# Helix-by-helix notes on a minibinder for a bacterial acetyltransferase

The target was an acetyltransferase (GNAT) family protein from Motilibacter; the sequence shown may be one domain of it.

Target sequence: MQTAPHPLLVEAAGLDDPAVAGLVRAAEDELRERYPEDDDLGPQVVALRWLLARRGDDPVGVVAVCPAGPGAGELKRMYVAAGARRTGVARALLVAAEDAARELGLRVLRLETGTRQPEAMALYEACGYDPIEGFGYWAGHPLSRCYEKSL

Starting binder, 73 residues: MTKNEKKQVKLLFEVAALVQKVKDKAKKPEYKEILDEQSRYAREFDKGQSEKDTKKSIKKLENFIKRLKKLGQ

Predicted complex (target, then binder):
Amino acid sequence: MQTAPHPLLVEAAGLDDPAVAGLVRAAEDELRERYPEDDDLGPQVVALRWLLARRGDDPVGVVAVCPAGPGAGELKRMYVAAGARRTGVARALLVAAEDAARELGLRVLRLETGTRQPEAMALYEACGYDPIEGFGYWAGHPLSRCYEKSL
Amino acid sequence: MTKNEKKQVKLLFEVAALVQKVKDKAKKPEYKEILDEQSRYAREFDKGQSEKDTKKSIKKLENFIKRLKKLGQ
């Protein structure tokens, strides 16, 4: 019997898992709320891996590792449930995504976020991601900010 | 990774590259149709898959690649 809070566990999962689907829907809803002027959420996610964070039985976060070109991956749909923010879930998802990317043979992991997500930008910088020129679908978007990390 | 999982990853990279390669030239309804089907596939095959599901995924990815190459001609 555990005498401490349930551990945070990150594992591979799929979109057919209701926990993943629910968190992805929440992530997409939050993006629509933060950027109401945008026409859509960008191209459909083509994922190499989905990662699900749970604390005990509670799904608390999700991220996809997607192809981004030779030797490179891109993080999409990074989301932490509101009640679990600032408890290490995003950092755990990043570590797991970097491990998955290394397992897949990727040498670089990239991501795009926006200026209305300053906590995300701060997190990525703290985790060793460097700002780069815009790439992909959102390149040139005035609110877009892009980052990468060598693995 | 298994042999088939490595192939699936390679094909996913190829699909992503082709989608980008043809986006500036694709004004045809076929482009949207392929992307809509890709969307359903992405939702269907993302978790730790059985070997049977991985083989099914490979067949779907090969079909998408063939159609994207034809669209880009």

All structures and binding effects described here were computed, not measured, and could be wrong.

## Two helices over the strand surface

The first design carried p.Ala42Phe, a change in helix 2 of the binder. Binding of the target by this binder after p.Ala42Phe was predicted to deteriorate. In the parent sequence, Ala42 lay at the margin of the interface, only just reaching the target's Leu15 and Trp50. With Phe42 the model could not settle on a placement, so no new contacts could be read. A large aromatic ring may have been too bulky for that spot. The starting binder remained the parent sequence.

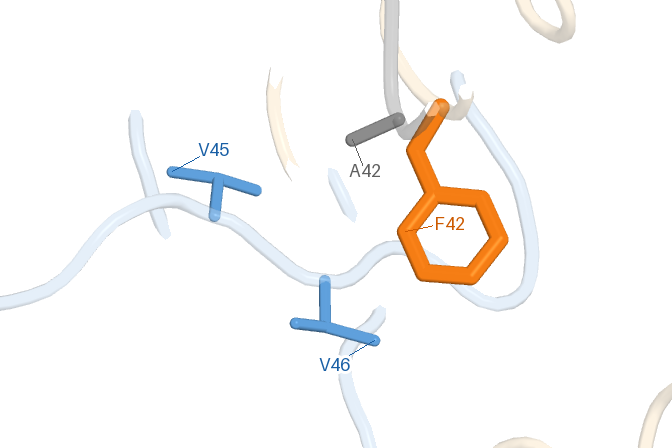
Close-up of p.Ala42Phe laid onto the earlier design's pose, with the old side chain gray, the new one orange, and target residues Val45 and Val46 blue. Here and below, any dashes link polar atoms that lie close in one sampled model; some don't hold up in repeat predictions, and the text doesn't count them.

The next design combined p.Leu12Gly/p.Phe13Trp in helix 1 with p.Gln38Arg in helix 2. Should these changes be made, recognition of the target was predicted to deteriorate. Leu12 had rested against the target's Leu48, Phe13 had covered Leu48, Pro67, Gly69 and Leu106, and Gln38 had lain against Val46. None of these contacts could be confirmed in the variant, whose pose was uncertain. Glycine has no side chain to replace leucine's greasy surface, which may have contributed, but the three effects cannot be separated. The parent sequence stayed in place.

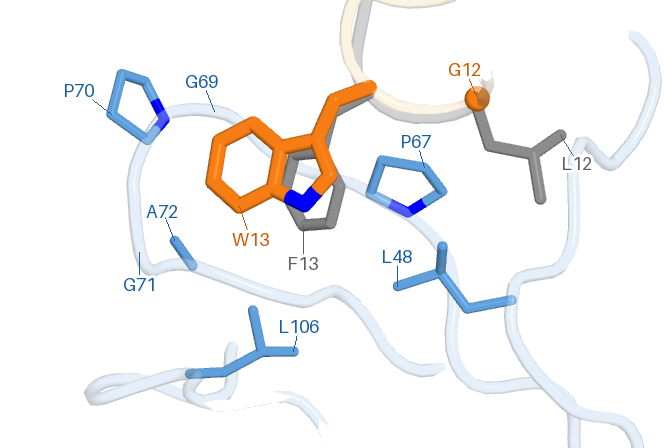
Close-up of p.Leu12Gly/p.Phe13Trp laid onto the earlier design's pose, near target residues Leu48, Pro67, Gly69 and Leu106.

Another design joined p.Ala16Leu in helix 1 to p.Ser39Asn/p.Arg43Ser in helix 2. With this set, predicted binding came out weaker than for the running best. Ala16 had sat snugly on the target's Pro67, Ser39 had formed a hydrogen bond with Gln44, and Arg43 had lain along Leu15. The variant gave no dependable pose. Replacing arginine with serine removed a long side chain, so lost reach toward Leu15 is one possible reason. The parent sequence was again unchanged.

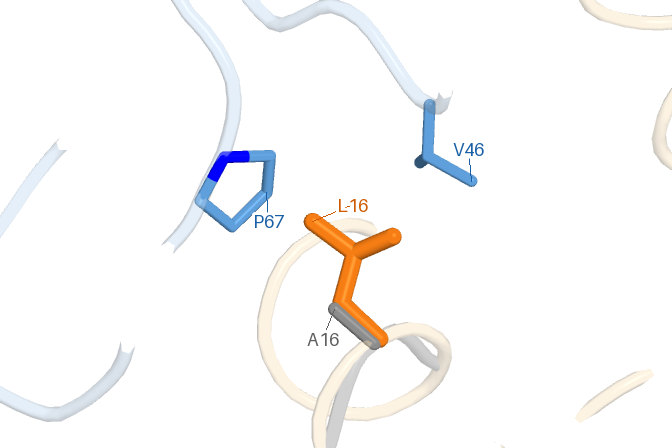
Close-up of p.Ala16Leu laid onto the earlier design's pose, with target residues Val46 and Pro67.

Three helix 2 changes followed together: p.Gln38Leu/p.Asp46Tyr/p.Lys47Phe. Binding of the target by this binder after the triple change was predicted to deteriorate. Before it, Gln38 had touched the target's Val46, Asp46 had made a hydrogen bond with Trp50, and Lys47 had rested on Ala13. Afterwards, the model offered no reliable arrangement. All three replacements were bulky and mostly or wholly hydrophobic, which may have suited this partly polar edge poorly. They were not carried forward.

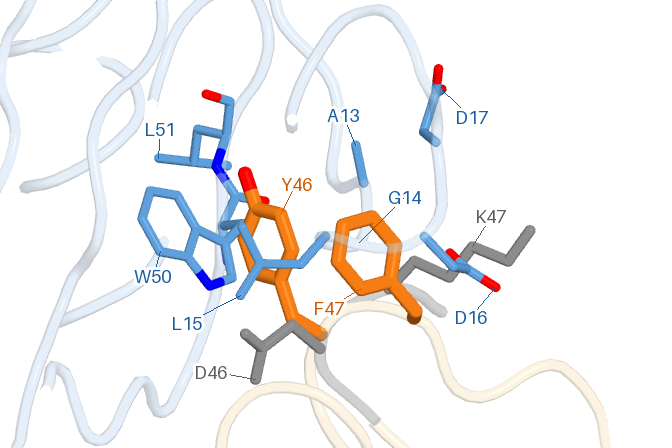
Close-up of p.Asp46Tyr/p.Lys47Phe laid onto the earlier design's pose, around target residues Ala13, Leu15 and Trp50.

## Position 13 and the Pro43–Gln44 edge

The next design held p.Phe13Ile/p.Lys23Arg in helix 1 and p.Leu35Glu in helix 2. Should these changes be made, recognition of the target was predicted to improve. Ile13 kept contact with the target's Pro67 but gave up Phe13's contacts with Leu48, Gly69 and Leu106. Arg23 now lay on Pro43, where Lys23 had made no steady contact, and Glu35 lightly touched Pro43 and Gln44. The binder's unchanged Phe45 also gained Leu48. A smaller side chain at position 13 may have let the helices settle differently, though no single change can be credited. This design became the parent sequence.

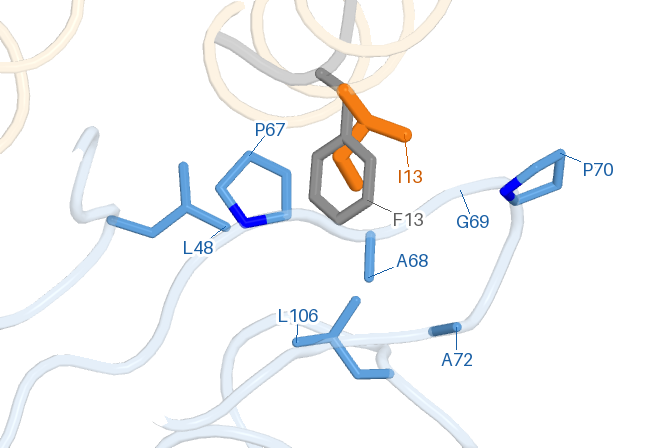
Close-up of p.Phe13Ile beside target residues Leu48, Pro67, Gly69 and Leu106.

From this new parent came p.Met1Tyr/p.Glu35Trp/p.Arg43Leu, spanning the N-terminal loop and helix 2. With these changes, predicted binding came out far weaker than for the running best. Met1 had covered the target's Leu104, Glu35 had grazed Pro43 and Gln44, and Arg43 had lain on Leu15. No trustworthy pose replaced those contacts. Trading two charged side chains for hydrophobic ones may have hurt, but the shares are unknown. The parent sequence was kept.

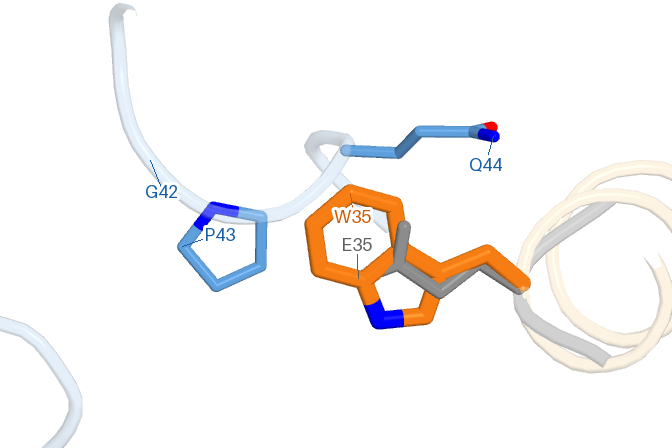
Close-up of p.Glu35Trp laid onto the earlier design's pose, near target residues Gly42, Pro43 and Gln44.

Another helix 2 set was p.Asp36Met/p.Gln38Tyr/p.Arg43Tyr. Binding of the target by this binder after these changes was predicted to deteriorate greatly. In the parent sequence, Asp36 formed a hydrogen bond with the target's Gln44, Gln38 lay on Val46, and Arg43 on Leu15. The variant's pose was too uncertain to show what took their place. Two added aromatic rings may have crowded the helix face. The parent sequence did not change.

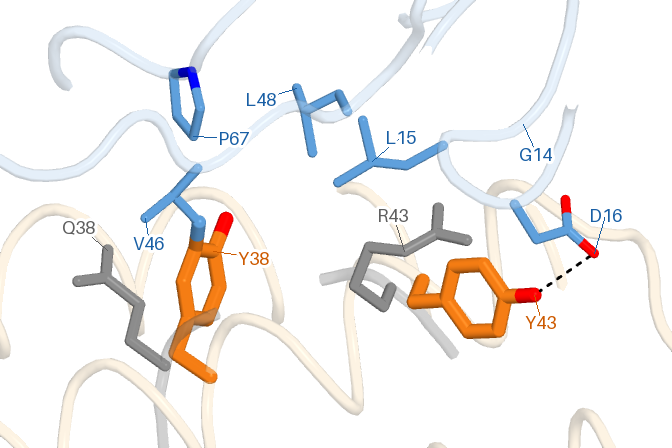
Close-up of p.Gln38Tyr/p.Arg43Tyr, with target residues Leu15, Val46, Leu48 and Pro67.

## The outer turns of helix 2

A single change, p.Glu44Gln, was tested next. Should it be made, recognition of the target was predicted to continue essentially unaltered. Neither Glu44 nor Gln44 of the binder held a steady contact with the target. Removing a negative charge there therefore had little visible to disturb. The change was not carried forward at this point.

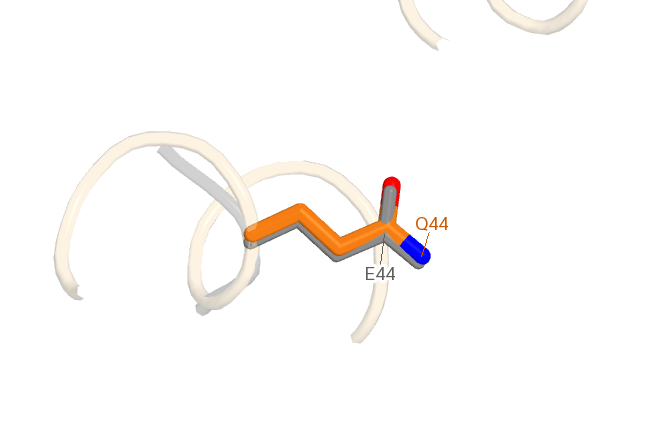
Close-up of p.Glu44Gln, where no target residue is close enough to be drawn.

The design after that combined p.Arg23Lys in helix 1 with p.Asp36Ser/p.Phe45Leu in helix 2. With this set, predicted binding came out about equal to the running best. Lys23 left the target's Pro43 and only brushed Tyr137, while Ser36 lost the hydrogen bond with Gln44. Leu45 kept Leu48 but not Arg49 or Leu104. Lys47 gained contact with Ala12, yet came close to Arg49, which carries the same charge. The small net effect suggests that the lost contacts were individually modest or were offset elsewhere. The parent sequence remained.

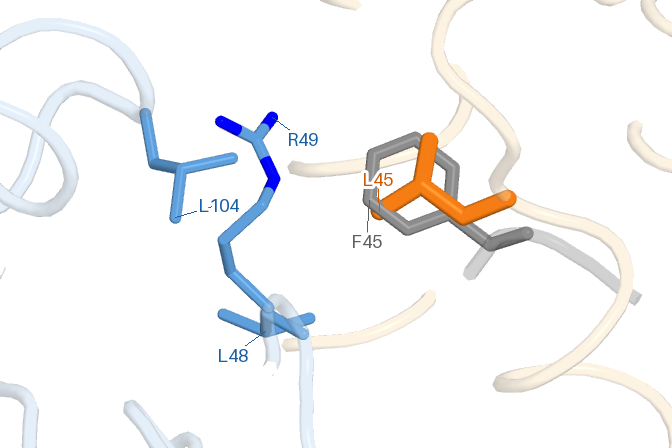
Close-up of p.Phe45Leu beside target residues Leu48, Arg49 and Leu104.

## Position 35 and the neighboring contacts

Next came three helix 2 changes, p.Lys32Glu/p.Glu35Gly/p.Ser39Arg. Binding of the target by this binder after them was predicted to deteriorate greatly. Lys32 had no steady target contact to lose, while Glu35 and Ser39 had made only light ones, around Pro43 to Val46. The new pose was unreliable. Glycine tends to loosen a helix, which may have mattered, but the old contacts do not account for so large a drop. None of the changes was retained.

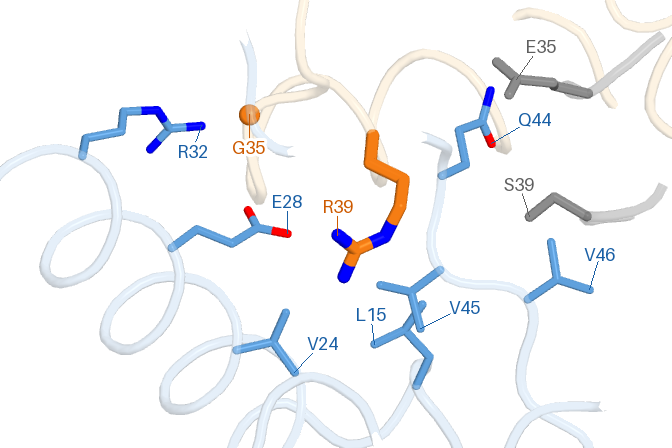
Close-up of p.Glu35Gly/p.Ser39Arg laid onto the earlier design's pose, near target residues Gln44, Val45 and Val46.

Position 35 was then changed alone, as p.Glu35Lys. Should this change be made, recognition of the target was predicted to deteriorate greatly. Glu35 had only grazed the target's Pro43 and Gln44, and Lys35 left the model without a firm pose. The change reversed the side chain's charge, so sensitivity to charge here is a fair inference, but the listed contacts included no charged partner to explain it. Glu35 stayed.

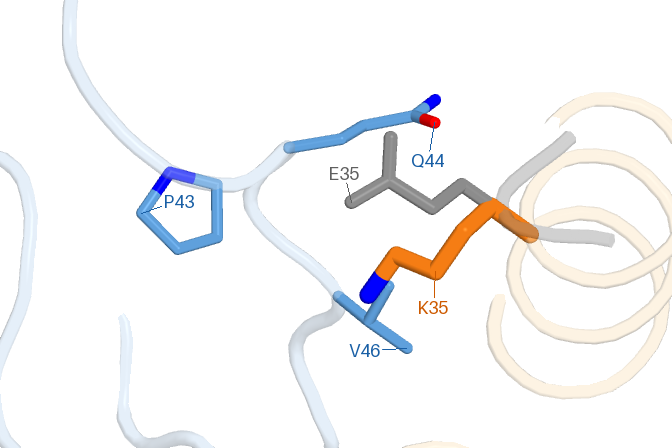
Close-up of p.Glu35Lys, with target residues Pro43, Gln44 and Val46.

The following design paired p.Leu12Thr/p.Ala16Val in helix 1 with p.Arg43Leu in helix 2. With these changes, predicted binding came out weaker than for the running best. Leu12 had rested on the target's Leu48, Ala16 on Pro67 and Arg43 on Leu15, and none of these contacts could be followed into a confident new pose. Threonine is more polar than leucine and may have suited Leu48 less well. The parent sequence was kept.

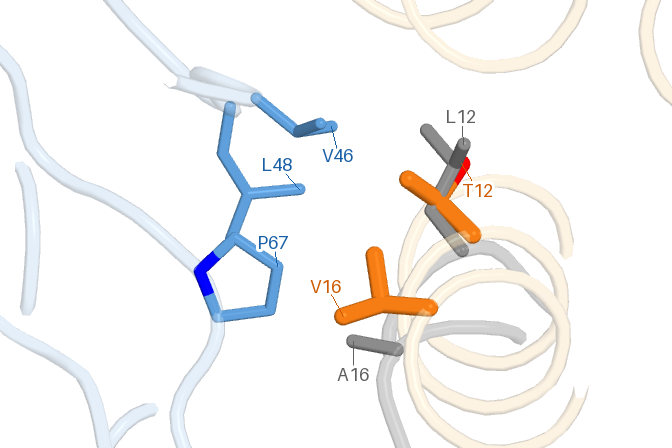
Close-up of p.Leu12Thr/p.Ala16Val, near target residues Val46, Leu48 and Pro67.

## The polar stretch of helix 2

Three more helix 2 changes were made together: p.Tyr41Leu/p.Glu44Gln/p.Asp46Gln. Binding of the target by this binder after them was predicted to improve. Positions 41 and 44 lacked steady target contacts both before and after. Asp46 gave up a hydrogen bond to the backbone of the target's Leu15, and Gln46 showed no steady replacement. The contacts therefore do not explain the gain. Because p.Glu44Gln alone had changed little in the same parent, it was unlikely to account for the gain by itself. All three changes entered the parent sequence.

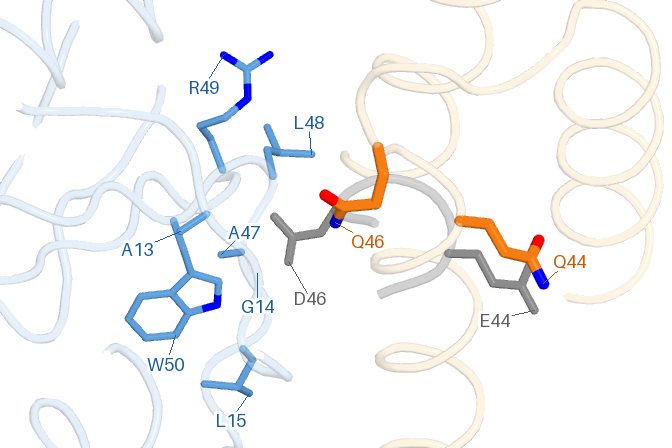
Close-up of p.Glu44Gln/p.Asp46Gln, around target residues Leu15, Ala47 and Trp50.

On that parent, p.Glu35Ile/p.Ser39Arg/p.Ala42Ser was tried in helix 2. Should these changes be made, recognition of the target was predicted to deteriorate. This pose was readable: Ile35 still lay on the target's Gln44, and Ser42 grazed Val46 and Ala47 just as Ala42 had. Arg39 even gained hydrogen bonds to Gln44 and to the backbone of Val45, plus contact with Val46. Extra contacts thus did not bring better predicted binding. Loss of Glu35's charge is a possible cause, but not an isolated one. The parent sequence stood.

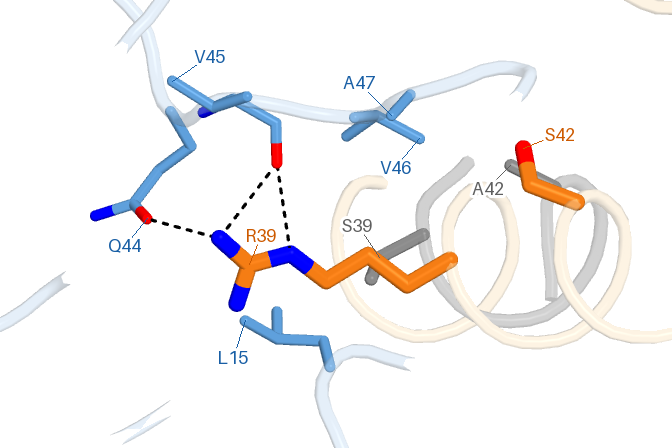
Close-up of p.Ser39Arg/p.Ala42Ser, with target residues Gln44, Val45, Val46 and Ala47.

## Position 42 and the strand surface

The next design made p.Ala42Phe alone, now on the updated parent. With this change, predicted binding came out stronger than for the running best. Ala42 had only skimmed the target's Val46 and Ala47, whereas Phe42 spread over Val46, Ala47, Leu48 and Pro67. The same change had fared worse in the starting binder, where Phe13 already covered Leu48 and Pro67. The smaller Ile13 may have left room for the new ring, although other positions had changed too. Phe42 was carried forward.

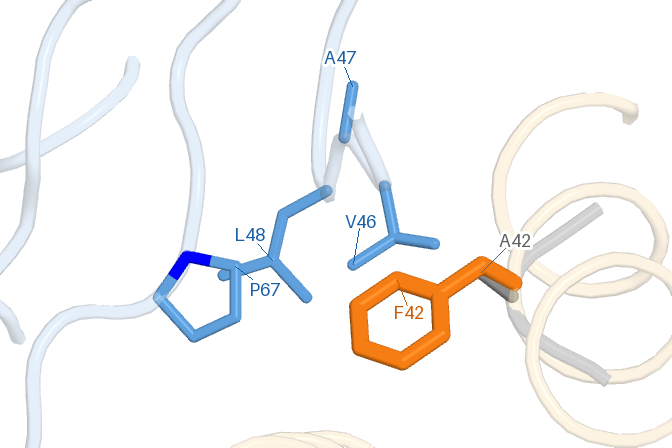
Close-up of p.Ala42Phe beside target residues Val46, Ala47, Leu48 and Pro67.

Then came p.Ala16Val/p.Gln20Glu in helix 1 with p.Phe42Leu in helix 2. Binding of the target by this binder after these changes was predicted to deteriorate. Val16 kept the target's Pro67 and added Val46, while Glu20 lost a faint touch on Pro43. Met1 gained Glu103. Leu42, however, held only Val46 and Leu48, without Ala47 or Pro67. Leucine's smaller surface may explain part of the loss. The parent sequence was retained.

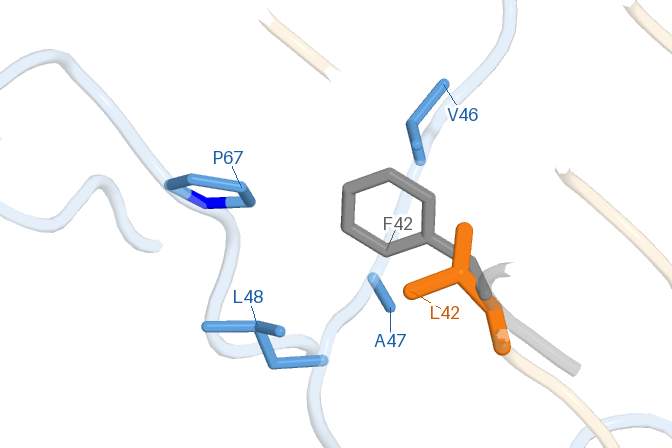
Close-up of p.Phe42Leu, with target residues Val46, Ala47, Leu48 and Pro67.

The helix 2 change p.Arg43Lys was also made alone. Should it be made, recognition of the target was predicted to continue unaltered, or nearly so. Arg43 had lightly touched the target's Leu15 and Asp16, and Lys43 kept only the touch on Leu15. Both side chains are long and positively charged, which probably explains the small effect. Arg43 was kept.

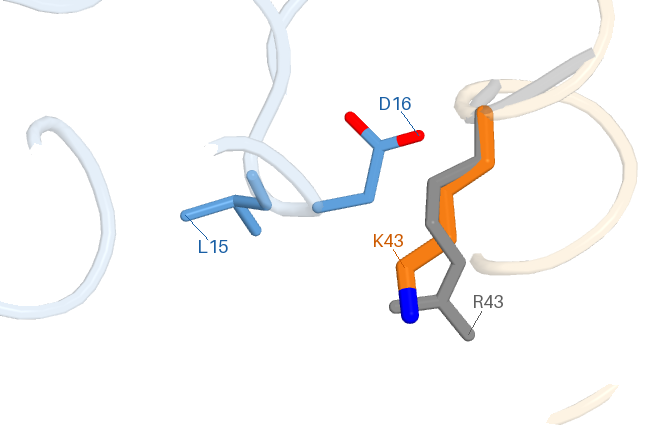
Close-up of p.Arg43Lys near target residues Leu15 and Asp16.

## The assembled interface

The best design overall was the one completed by p.Ala42Phe on the updated parent. Its predicted binding was far stronger than that of the starting binder, from which it differed by p.Phe13Ile/p.Lys23Arg/p.Leu35Glu/p.Tyr41Leu/p.Ala42Phe/p.Glu44Gln/p.Asp46Gln. In its confident computed pose, Gln46 also made a hydrogen bond to the backbone of the target's Ala47.

Final binder: MTKNEKKQVKLLIEVAALVQKVRDKAKKPEYKEIEDEQSRLFRQFQKGQSEKDTKKSIKKLENFIKRLKKLGQ

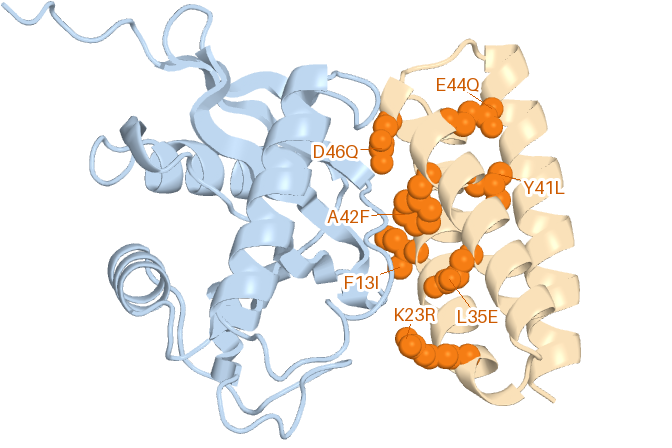
The whole final complex, with the target pale blue, the binder pale orange, and side chains that differ from the start shown as orange spheres.

## What this target wants from a binder

The predictions favored a hydrophobic core laid over the target's Val46, Ala47, Leu48, Pro67 and Leu104. In the final design, Met1, Val9, Leu12, Ile13, Ala16, Phe42 and Phe45 supplied it. Position 42 favored a broad aromatic side chain, but only once the surrounding sequence had changed. Ile13 belonged to an improved set, and Leu12 is best kept hydrophobic, since both sets that replaced it fared worse. Ala16 is best left small: larger residues there appeared only in weaker designs, always alongside other changes. Leucine at position 45 was tolerated within a mixed set.

Around this core, the predictions favored a polar rim. Glu35 stood out: lysine alone was strongly unfavorable, and tryptophan, glycine and isoleucine all occurred in weaker sets. Position 43 favored a long, positive side chain, with lysine nearly matching arginine, while serine, leucine and tyrosine appeared only in losing combinations. Gln38 is also best kept, as arginine, leucine and tyrosine fared no better in company. Gln46 was part of an improved set, whereas tyrosine there was part of a weaker one.

The main things to avoid are reversing the charge at position 35, trimming Phe42, and counting contacts as proof of strength. Arg39 gained hydrogen bonds in a design that was still predicted to bind less well.